# Fitting an antibody Fv to the surface of KefG

A glutamate projects from a surface loop of KefG, the bacterial ancillary protein of a glutathione-regulated potassium-efflux system, and points toward the junction of an antibody's heavy and light variable domains. Every structure and binding outcome described here comes from computational prediction, and none has been measured.

Target sequence: MSFVLVVFVHPAVRRSRLNRSLRDAVRDLEGVRVHDLYETYPDFFIDVAAEQAVLREAGALVVQHPIYWYSCPALLKEWFDLVWQQGFAFGPGERALAGKPWVSAVSTGSQPGAYHPEGLHRFTLEEILRPFEATARLCGMTWQDPFVTHDAVGVSAEVVREIGQAYRRRLEALRDALKGP

Starting Fv: VH: DVQLQESGPSLVKPSQTLSLTCSVTGDSSIYDGWSWIRKFPGNRLEYMGFVGYDGRTYYNPSLKSRISITRDTSKNQYYLDLNSVTTEDTATYYCANLARGYWGQGTLVTVSA VL: DIVLTQSPATLSVTPGNSVSLSCRASQSVSQYLHWYQQKSHESPRLLIKYAFQRVSGIPSRFSGSGSGTDFTLSINSVETEDFGMYFCQQSKELPLTFGGGTKLEIK

A model of the two together, with the target as the first chain:
């Protein structure tokens, strides 16, 4: 009945073995549905009603993307701007996402250790994700600890599979929590 | 890969300044930052501080009035000064890139009269 | 400062058996917990970064799990080369802090 919705957002998925592997590790899970934004809307013409309908059905949201410029790929921002409307997601009205968990599943690129107090960007990924946390809280959602993969470029196939299994276990736990105690 | 090597005196008298050099070779980035850590007898580790790629420093408050970390980026060298040492400063001193997990071999410094 | 408490202080194991080492943080560090091995007279060696990401070149018998305040380093089928000190380190906030260590020794 209720399911975990993975909104997968990667403009160049063929060039990212890690993000492909994470998506593949969870897309056969019962109770998990993967929604690939760039595959569905390569032209950025988002069907707002269809997106709102799937968000209403979902019991939990996982937002999976690489970190681009301390944030996200452009289509994810467009999706929020167009789909997460007053009266649907926030403000007076339906608040269709209220009470639903949000997990950000993010990866970082080529600068090892960059998201570290001593690293290039000086912030942890959790600090970088605060705009998404603020969005979740405004919409009445339950912000969960992010699933973060640091230093994703050049990681061996064996380590990629291990990360994929950790991600799968995380989503299984999230799915199982939808059933309640 | 990056190699780090600590150098400096192995014996320092109380009340003197302990001065160490970290020499970095290999595939370092201009965006790297460098830390000093010490390991006391009994295996307790203490983070001392760091210097970032932009020259910003952070010093552990436990050492704030006594510690200085400086650099010469043209030589790829990073320096620790610890003032007014006592026998309690006897430790193995490491330089490291903690963001990437690289450590030097360490140098034992004994503070003794 | 975030205090990291490791247990047990010493762990005796027969080679071939599996072990788990614990690290507990005084407040949440999310995923910003790393595991090091240090043998006598050697530099610390990073094994696991960010709670569960095994570092390239580290044997697959090493794995990490946990988040928030409770973390575990697991070693499946301990080999004789694995004996030594293990410590955790948090990178959530400055000053960075280290656990007191677990000595892994032959039973």
């Amino acid at each position: 009945m209720s399911f975990v919705l993975v909104v997968f957002v990667h403009p160049a998925v063929r060039r990212s073995r890690l993000n492909r592997s994470l998506r593949d590790a969870v897309r056969d899970l019962e109770g998990v549905r993967v929604h690939d934004l760039y595959e569905t809307y390569p032209d950025f013409f988002i069907d707002v009603a269809a997106e709102q309908a799937v968000l209403r059905e979902a019991g939990a949201l996982v937002v999976q993307h690489p970190i681009y410029w301390y944030s996200c790929p452009a289509l994810l921002k467009e999706w929020f701007d167009l789909v997460w409307q007053q009266g649907f997601a926030f403000g007076p009205g339906e608040r269709a996402l209220a009470g639903k968990p949000w997990v950000s599943a993010v990866s970082t690129g080529s600068q090892p250790g960059a998201y570290h107090p001593e690293g290039l960007h000086r912030f942890t990924l959790e600090e970088i994700l605060r705009p998404f946390e603020a969005t979740a809280r405004l919409c009445g959602m339950t912000w969960q600890d992010p699933f973060v993969t640091h230093d994703a470029v050049g990681v061996s196939a064996e380590v990629v599979r291990e990360i994929g299994q950790a991600y799968r276990r995380r989503l299984e736990a999230l799915r199982d929590a939808l059933k309640g105690p | 890969d990056v190699q780090l090597q600590e150098s400096g005196p192995s014996l320092v008298k109380p009340s003197q300044t302990l001065s160490l050099t970290c020499s970095v070779t290999g595939d370092s980035s201009i965006y790297d930052g460098w830390s000093w850590i010490r390991k006391f007898p009994g295996n307790r580790l203490e983070y001392m501080g760091f210097v970032g790629y932009d020259g910003r420093t952070y010093y552990n408050p436990s050492l704030k009035s006594r510690i200085s970390i400086t650099r010469d980026t043209s030589k790829n060298q990073y320096y620790l000064d610890l003032n007014s040492v006592t026998t309690e400063d006897t430790a193995t001193y490491y330089c490291a890139n903690l963001a990437r997990g690289y450590w030097g071999q360490g140098t034992l410094v004994t503070v003794s009269a | 400062d975030i205090v990291l408490t490791q247990s047990p202080a010493t762990l005796s194991v027969t080679p071939g058996n599996s072990v788990s080492l614990s690290c507990r943080a005084s407040q949440s560090v999310s995923q910003y917990l790393h595991w090091y091995q240090q043998k006598s007279h050697e530099s610390p060696r990073l094994l696991i970064k960010y709670a569960f990401q095994r570092v390239s070149g580290i044997p697959s018998r090493f794995s990490g799990s946990g988040s928030g305040t409770d973390f575990t380093l697991s070693i499946n089928s301990v080999e004789t080369e694995d004996f030594g000190m293990y410590f955790c380190q948090q990178s959530k906030e400055l000053p960075l802090t280290f656990g007191g260590g677990t000595k892994l020794e032959i039973k």

Numbering runs sequentially along each chain and follows no antibody scheme. Antibody residues are marked heavy or light, and all others belong to the target.

The glutamate is E118. At the start it hydrogen bonds with heavy S35 and heavy Y47, while the heavy-chain loops cover its neighbours from P112 to R122. The light chain reaches E126, the strand from F147 to T149, and a helix carrying E158, E162, I163 and A166. Each trial makes replacements in the best design so far, called the template, and is compared with it.

## Around E118 and E126

Trial 1 makes heavy S35H/L98I, and the pair is predicted to be beneficial. Histidine keeps the serine's hydrogen bond to E118 and also rests against that side chain. In CDR-H3, heavy L98 only grazes H116 and E118, and isoleucine makes no lasting contact. Nearby, heavy Y47 lets go of E118, heavy F50 meets P117, and light Y50 gains a hydrogen bond to H116. The larger histidine may fill the space around the glutamate better, although this trial cannot separate the replacements. Both enter the template.

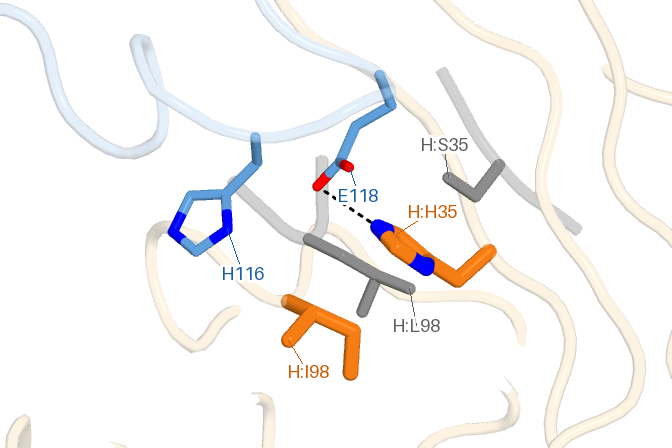
Heavy S35H/L98I beside target H116 and E118, with old side chains gray, new ones orange and target residues blue. In every panel, a dashed line is a polar contact in that particular model; the text follows the consensus of the predictions, so the two can differ.

In trial 2, light K92R is predicted to be neutral. In the current template this CDR-L3 lysine hardly reaches E126, whereas arginine lies against it and forms a salt bridge. An exposed ion pair may recover little more than it costs to strip water from its charges. The template keeps lysine.

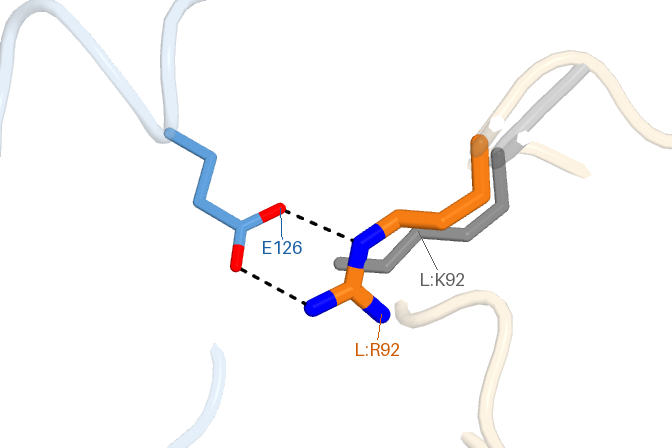
Light K92R with target E126.

## The nonpolar surfaces at L120, P112 and F147

Trial 3 combines heavy Y31W with light L94I, giving what is expected to be a much weaker binder. In the template, heavy Y31 of CDR-H1 leans on L120, and light L94 of CDR-L3 on P117. The variant cannot be placed reliably on the target, so its contacts are unknown. A wider ring or a differently branched side chain could fit poorly, and neither is kept.

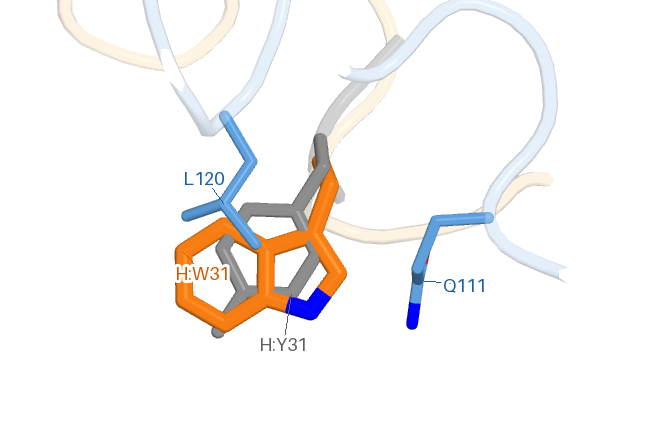
Heavy Y31W near target Q111 and L120.

Heavy Y31E/Y53Q, in trial 4, is predicted to be strongly deleterious. Both tyrosines cover L120, and heavy Y53 of CDR-H2 also lies over G119. No dependable complex emerges with the replacements. Flexible polar side chains are plausibly poor partners for leucine, and the new glutamate adds negative charge near E118. The tyrosines stay.

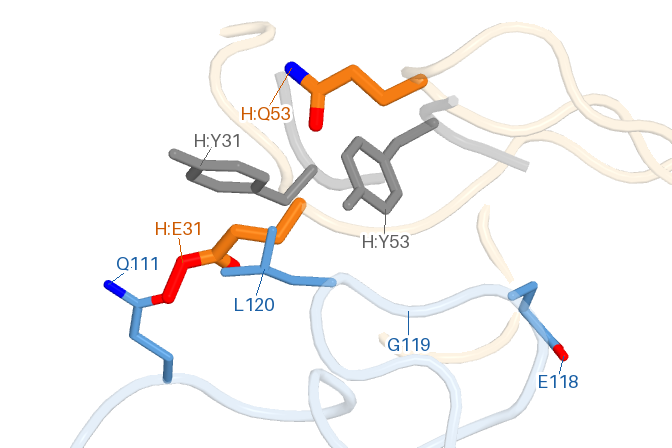
Heavy Y31E/Y53Q with target Q111, E118, G119 and L120.

With heavy R100G and light F52Y, the design of trial 5 is expected to be a far weaker binder. Heavy R100 of CDR-H3 rests on P112 in the template, while light F52 of CDR-L2 sits among F147, I163 and A166. The variant's binding arrangement is uncertain. Glycine removes the side chain that covers the proline, and tyrosine brings a hydroxyl to a hydrophobic patch, so either could be responsible. Both are dropped.

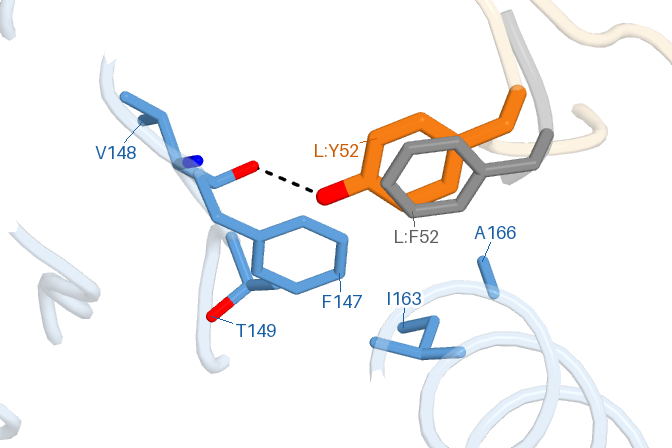
Light F52Y beside target F147, V148, T149, I163 and A166.

## Under the light-chain loops

Trial 6 introduces light L96Y alone, and the result is expected to be a stronger binder. This CDR-L3 leucine has no stable target contact in the template, but tyrosine reaches E118 with a hydrogen bond. Backbone hydrogen bonds also appear between heavy Y31 and L120 and between heavy G33 and E118, and light Y32 settles against H116. The likely advantage is a hydroxyl held far enough out to meet the carboxylate. Light Y96 joins the template.

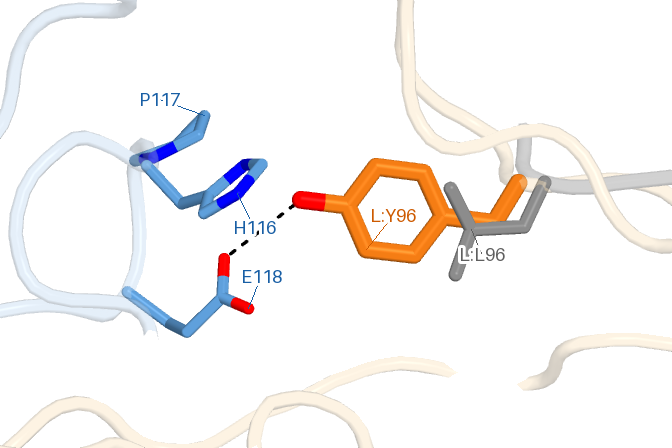
Light L96Y with target H116, P117 and E118.

For trial 7, light S30A/F52W is predicted to be highly deleterious. Alanine in CDR-L1 gives up the serine's hydrogen bond to E126 and its contact with D145. Tryptophan still touches F147, I163 and A166, but light Q31 loses its hydrogen bond to the V148 backbone, and light Q53 leaves I163. New hydrogen bonds from light Y32 and light S67 apparently do not compensate. The missing hydroxyl, the bulkier ring or both may be at fault, and the template is unchanged.

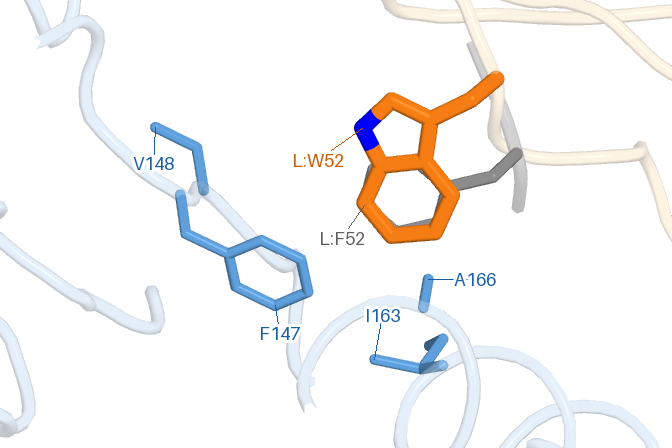
Light F52W against target F147, V148, I163 and A166.

Trial 8 pairs heavy F50V with light Y32M and is expected to yield a much weaker binder. Heavy F50 of CDR-H2 covers P117 and E118 in the template. Light Y32 of CDR-L1 fits against H116, E126 and H150, and hydrogen bonds to E126. Without these rings, the Fv has no trustworthy placement, perhaps because valine and methionine cannot supply the same broad surfaces. Neither is retained.

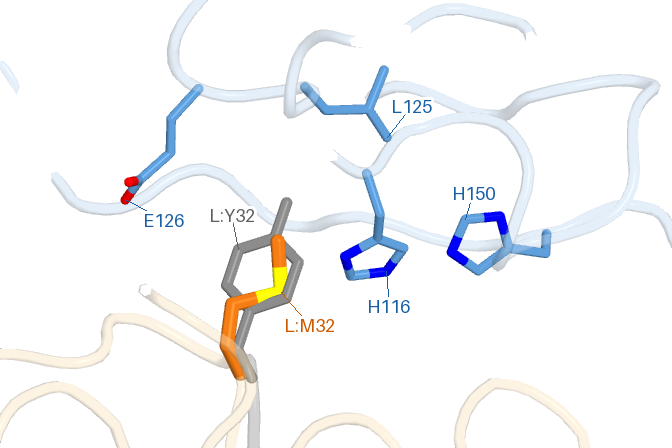
Light Y32M among target H116, L125, E126 and H150.

The replacements of trial 9, light Y32N/R54G, are predicted to be deleterious. Asparagine preserves a hydrogen bond to E126 but loses the ring's packing. Glycine in CDR-L2 only skims V159 and E162, where arginine forms salt bridges with E158 and E162. The backbone hydrogen bonds gained in trial 6 also disappear. Lost packing and lost charge pairing may both contribute, and the template stands.

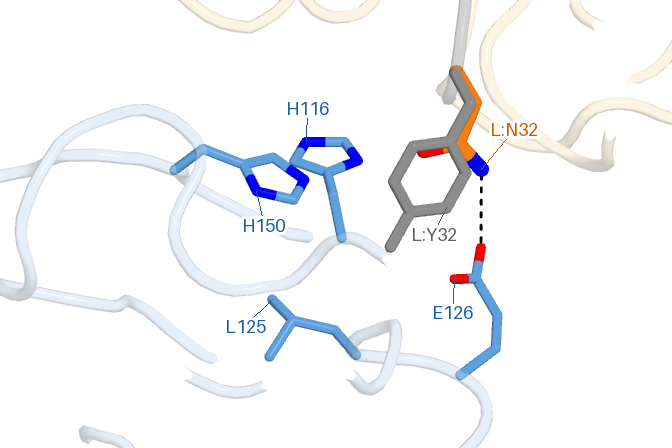
Light Y32N with target H116, L125, E126 and H150.

## Along the loop from Q111 to L120

Trial 10 brings heavy D32G/R100Y, which is predicted to be beneficial. Like the aspartate before it, glycine in CDR-H1 only brushes the target, while tyrosine takes over the arginine's place on P112. Heavy Y53 gains a backbone hydrogen bond to E118, and light Y96 now packs against that glutamate. Meanwhile heavy Y31 releases L120, and heavy G33 loses its bond to E118. These exchanges do not clearly explain the gain, though removing an acid near E118 or laying a ring on proline could help. Both replacements are carried forward.

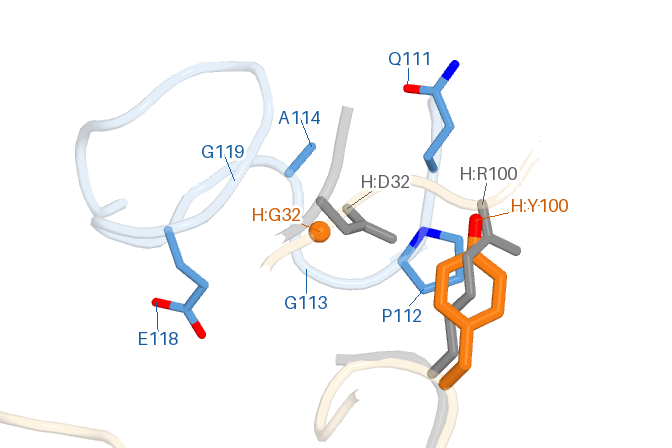
Heavy D32G/R100Y near target Q111, P112, G113 and E118.

In trial 11, heavy H35S with light S91D is expected to make a weaker binder. Serine loses the histidine's contact with E118. Aspartate in CDR-L3 turns a glancing contact with H116 into packing and a hydrogen bond, but light Y32 leaves H116 and H150, and light K49 loses its salt bridge to D151. The local gain seems to be outweighed, and the pair is set aside.

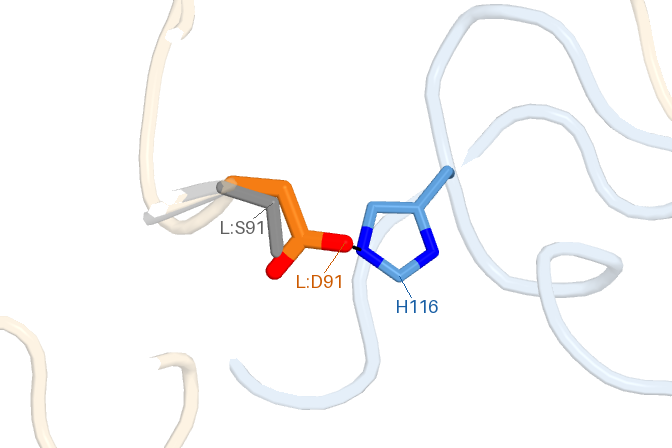
Light S91D beside target H116.

Trial 12 joins heavy H35S to light K92R, a combination predicted to be deleterious. Serine again makes no steady contact, while arginine adds a salt bridge to E126, which lysine merely lies against. Since light K92R alone is predicted to be neutral on an earlier template, losing the histidine is the likelier cause. The template remains as it is.

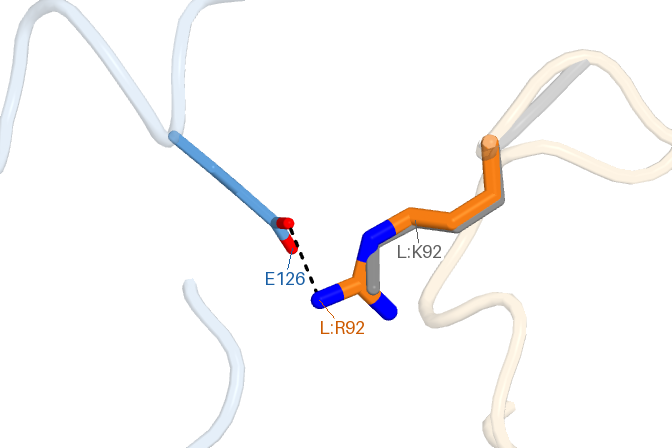
Light K92R next to target E126.

Heavy G33D with light Y96R, trial 13, is expected to produce a far weaker binder. In the template, heavy G33 of CDR-H1 lies at the edge of E118, and light Y96 both touches and hydrogen bonds to it. The variant gives no credible docking. Aspartate may crowd or repel the glutamate, and arginine may fit badly despite its complementary charge. Neither is adopted.

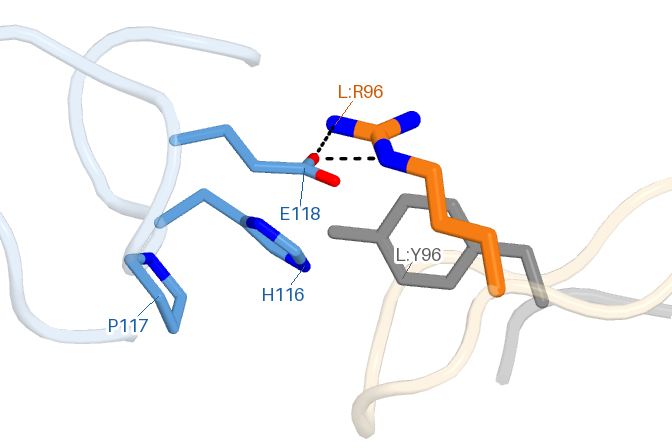
Light Y96R with target H116, P117 and E118.

Trial 14 makes heavy G32Y and light S91N, which together are predicted to be neutral. Tyrosine skims more of the loop than glycine does, without settling on it. Asparagine packs against H116 and hydrogen bonds to it, where serine scarcely touches, and heavy R56 gains a hydrogen bond to the G119 backbone. The added contacts bring no evident advantage, so the template is kept.

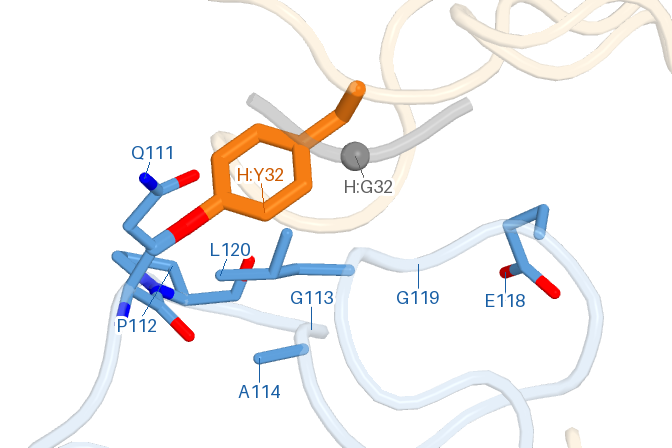
Heavy G32Y along target Q111, P112, E118, G119 and L120.

## The interface as a whole

The best design is that of trial 10, carrying heavy D32G/S35H/L98I/R100Y and light L96Y. Its interface is modelled with confidence, and it is expected to be a much stronger binder than the starting Fv.

Final Fv: VH: DVQLQESGPSLVKPSQTLSLTCSVTGDSSIYGGWHWIRKFPGNRLEYMGFVGYDGRTYYNPSLKSRISITRDTSKNQYYLDLNSVTTEDTATYYCANIAYGYWGQGTLVTVSA VL: DIVLTQSPATLSVTPGNSVSLSCRASQSVSQYLHWYQQKSHESPRLLIKYAFQRVSGIPSRFSGSGSGTDFTLSINSVETEDFGMYFCQQSKELPYTFGGGTKLEIK

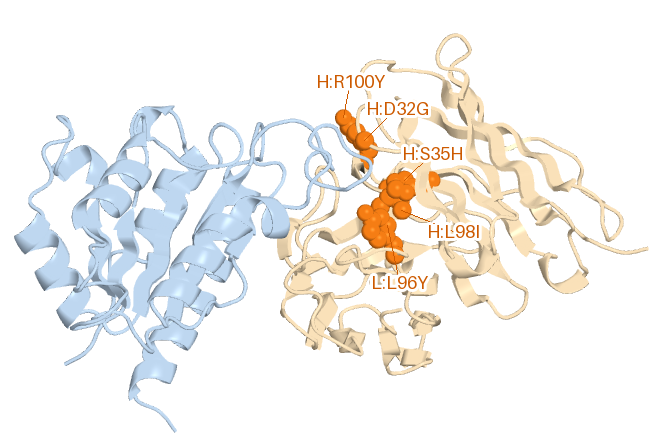
The final complex, with the target pale blue, the Fv pale orange and side chains that differ from the start as orange spheres.

The predictions favor enclosing E118 with rings: histidine at heavy 35 and a hydrogen-bonding tyrosine at light 96, alongside heavy F50. Tyrosines at heavy 31, 53 and 100 cover Q111, L120 and P112. On the light chain, the favored design keeps light Y32 against H116, E126 and H150, light F52 on the hydrophobic patch, and light K49 and light R54 opposite the acids D151, E158 and E162.

Most of these preferences rest on paired replacements, and light Y96 is the only gain shown by a replacement made alone. With that caution, the predictions argue against removing or enlarging the interface rings, adding a hydroxyl at light 52, or placing acids near E118. Extra polar contacts from light 91 or 92 offer no predicted benefit in the variants tried.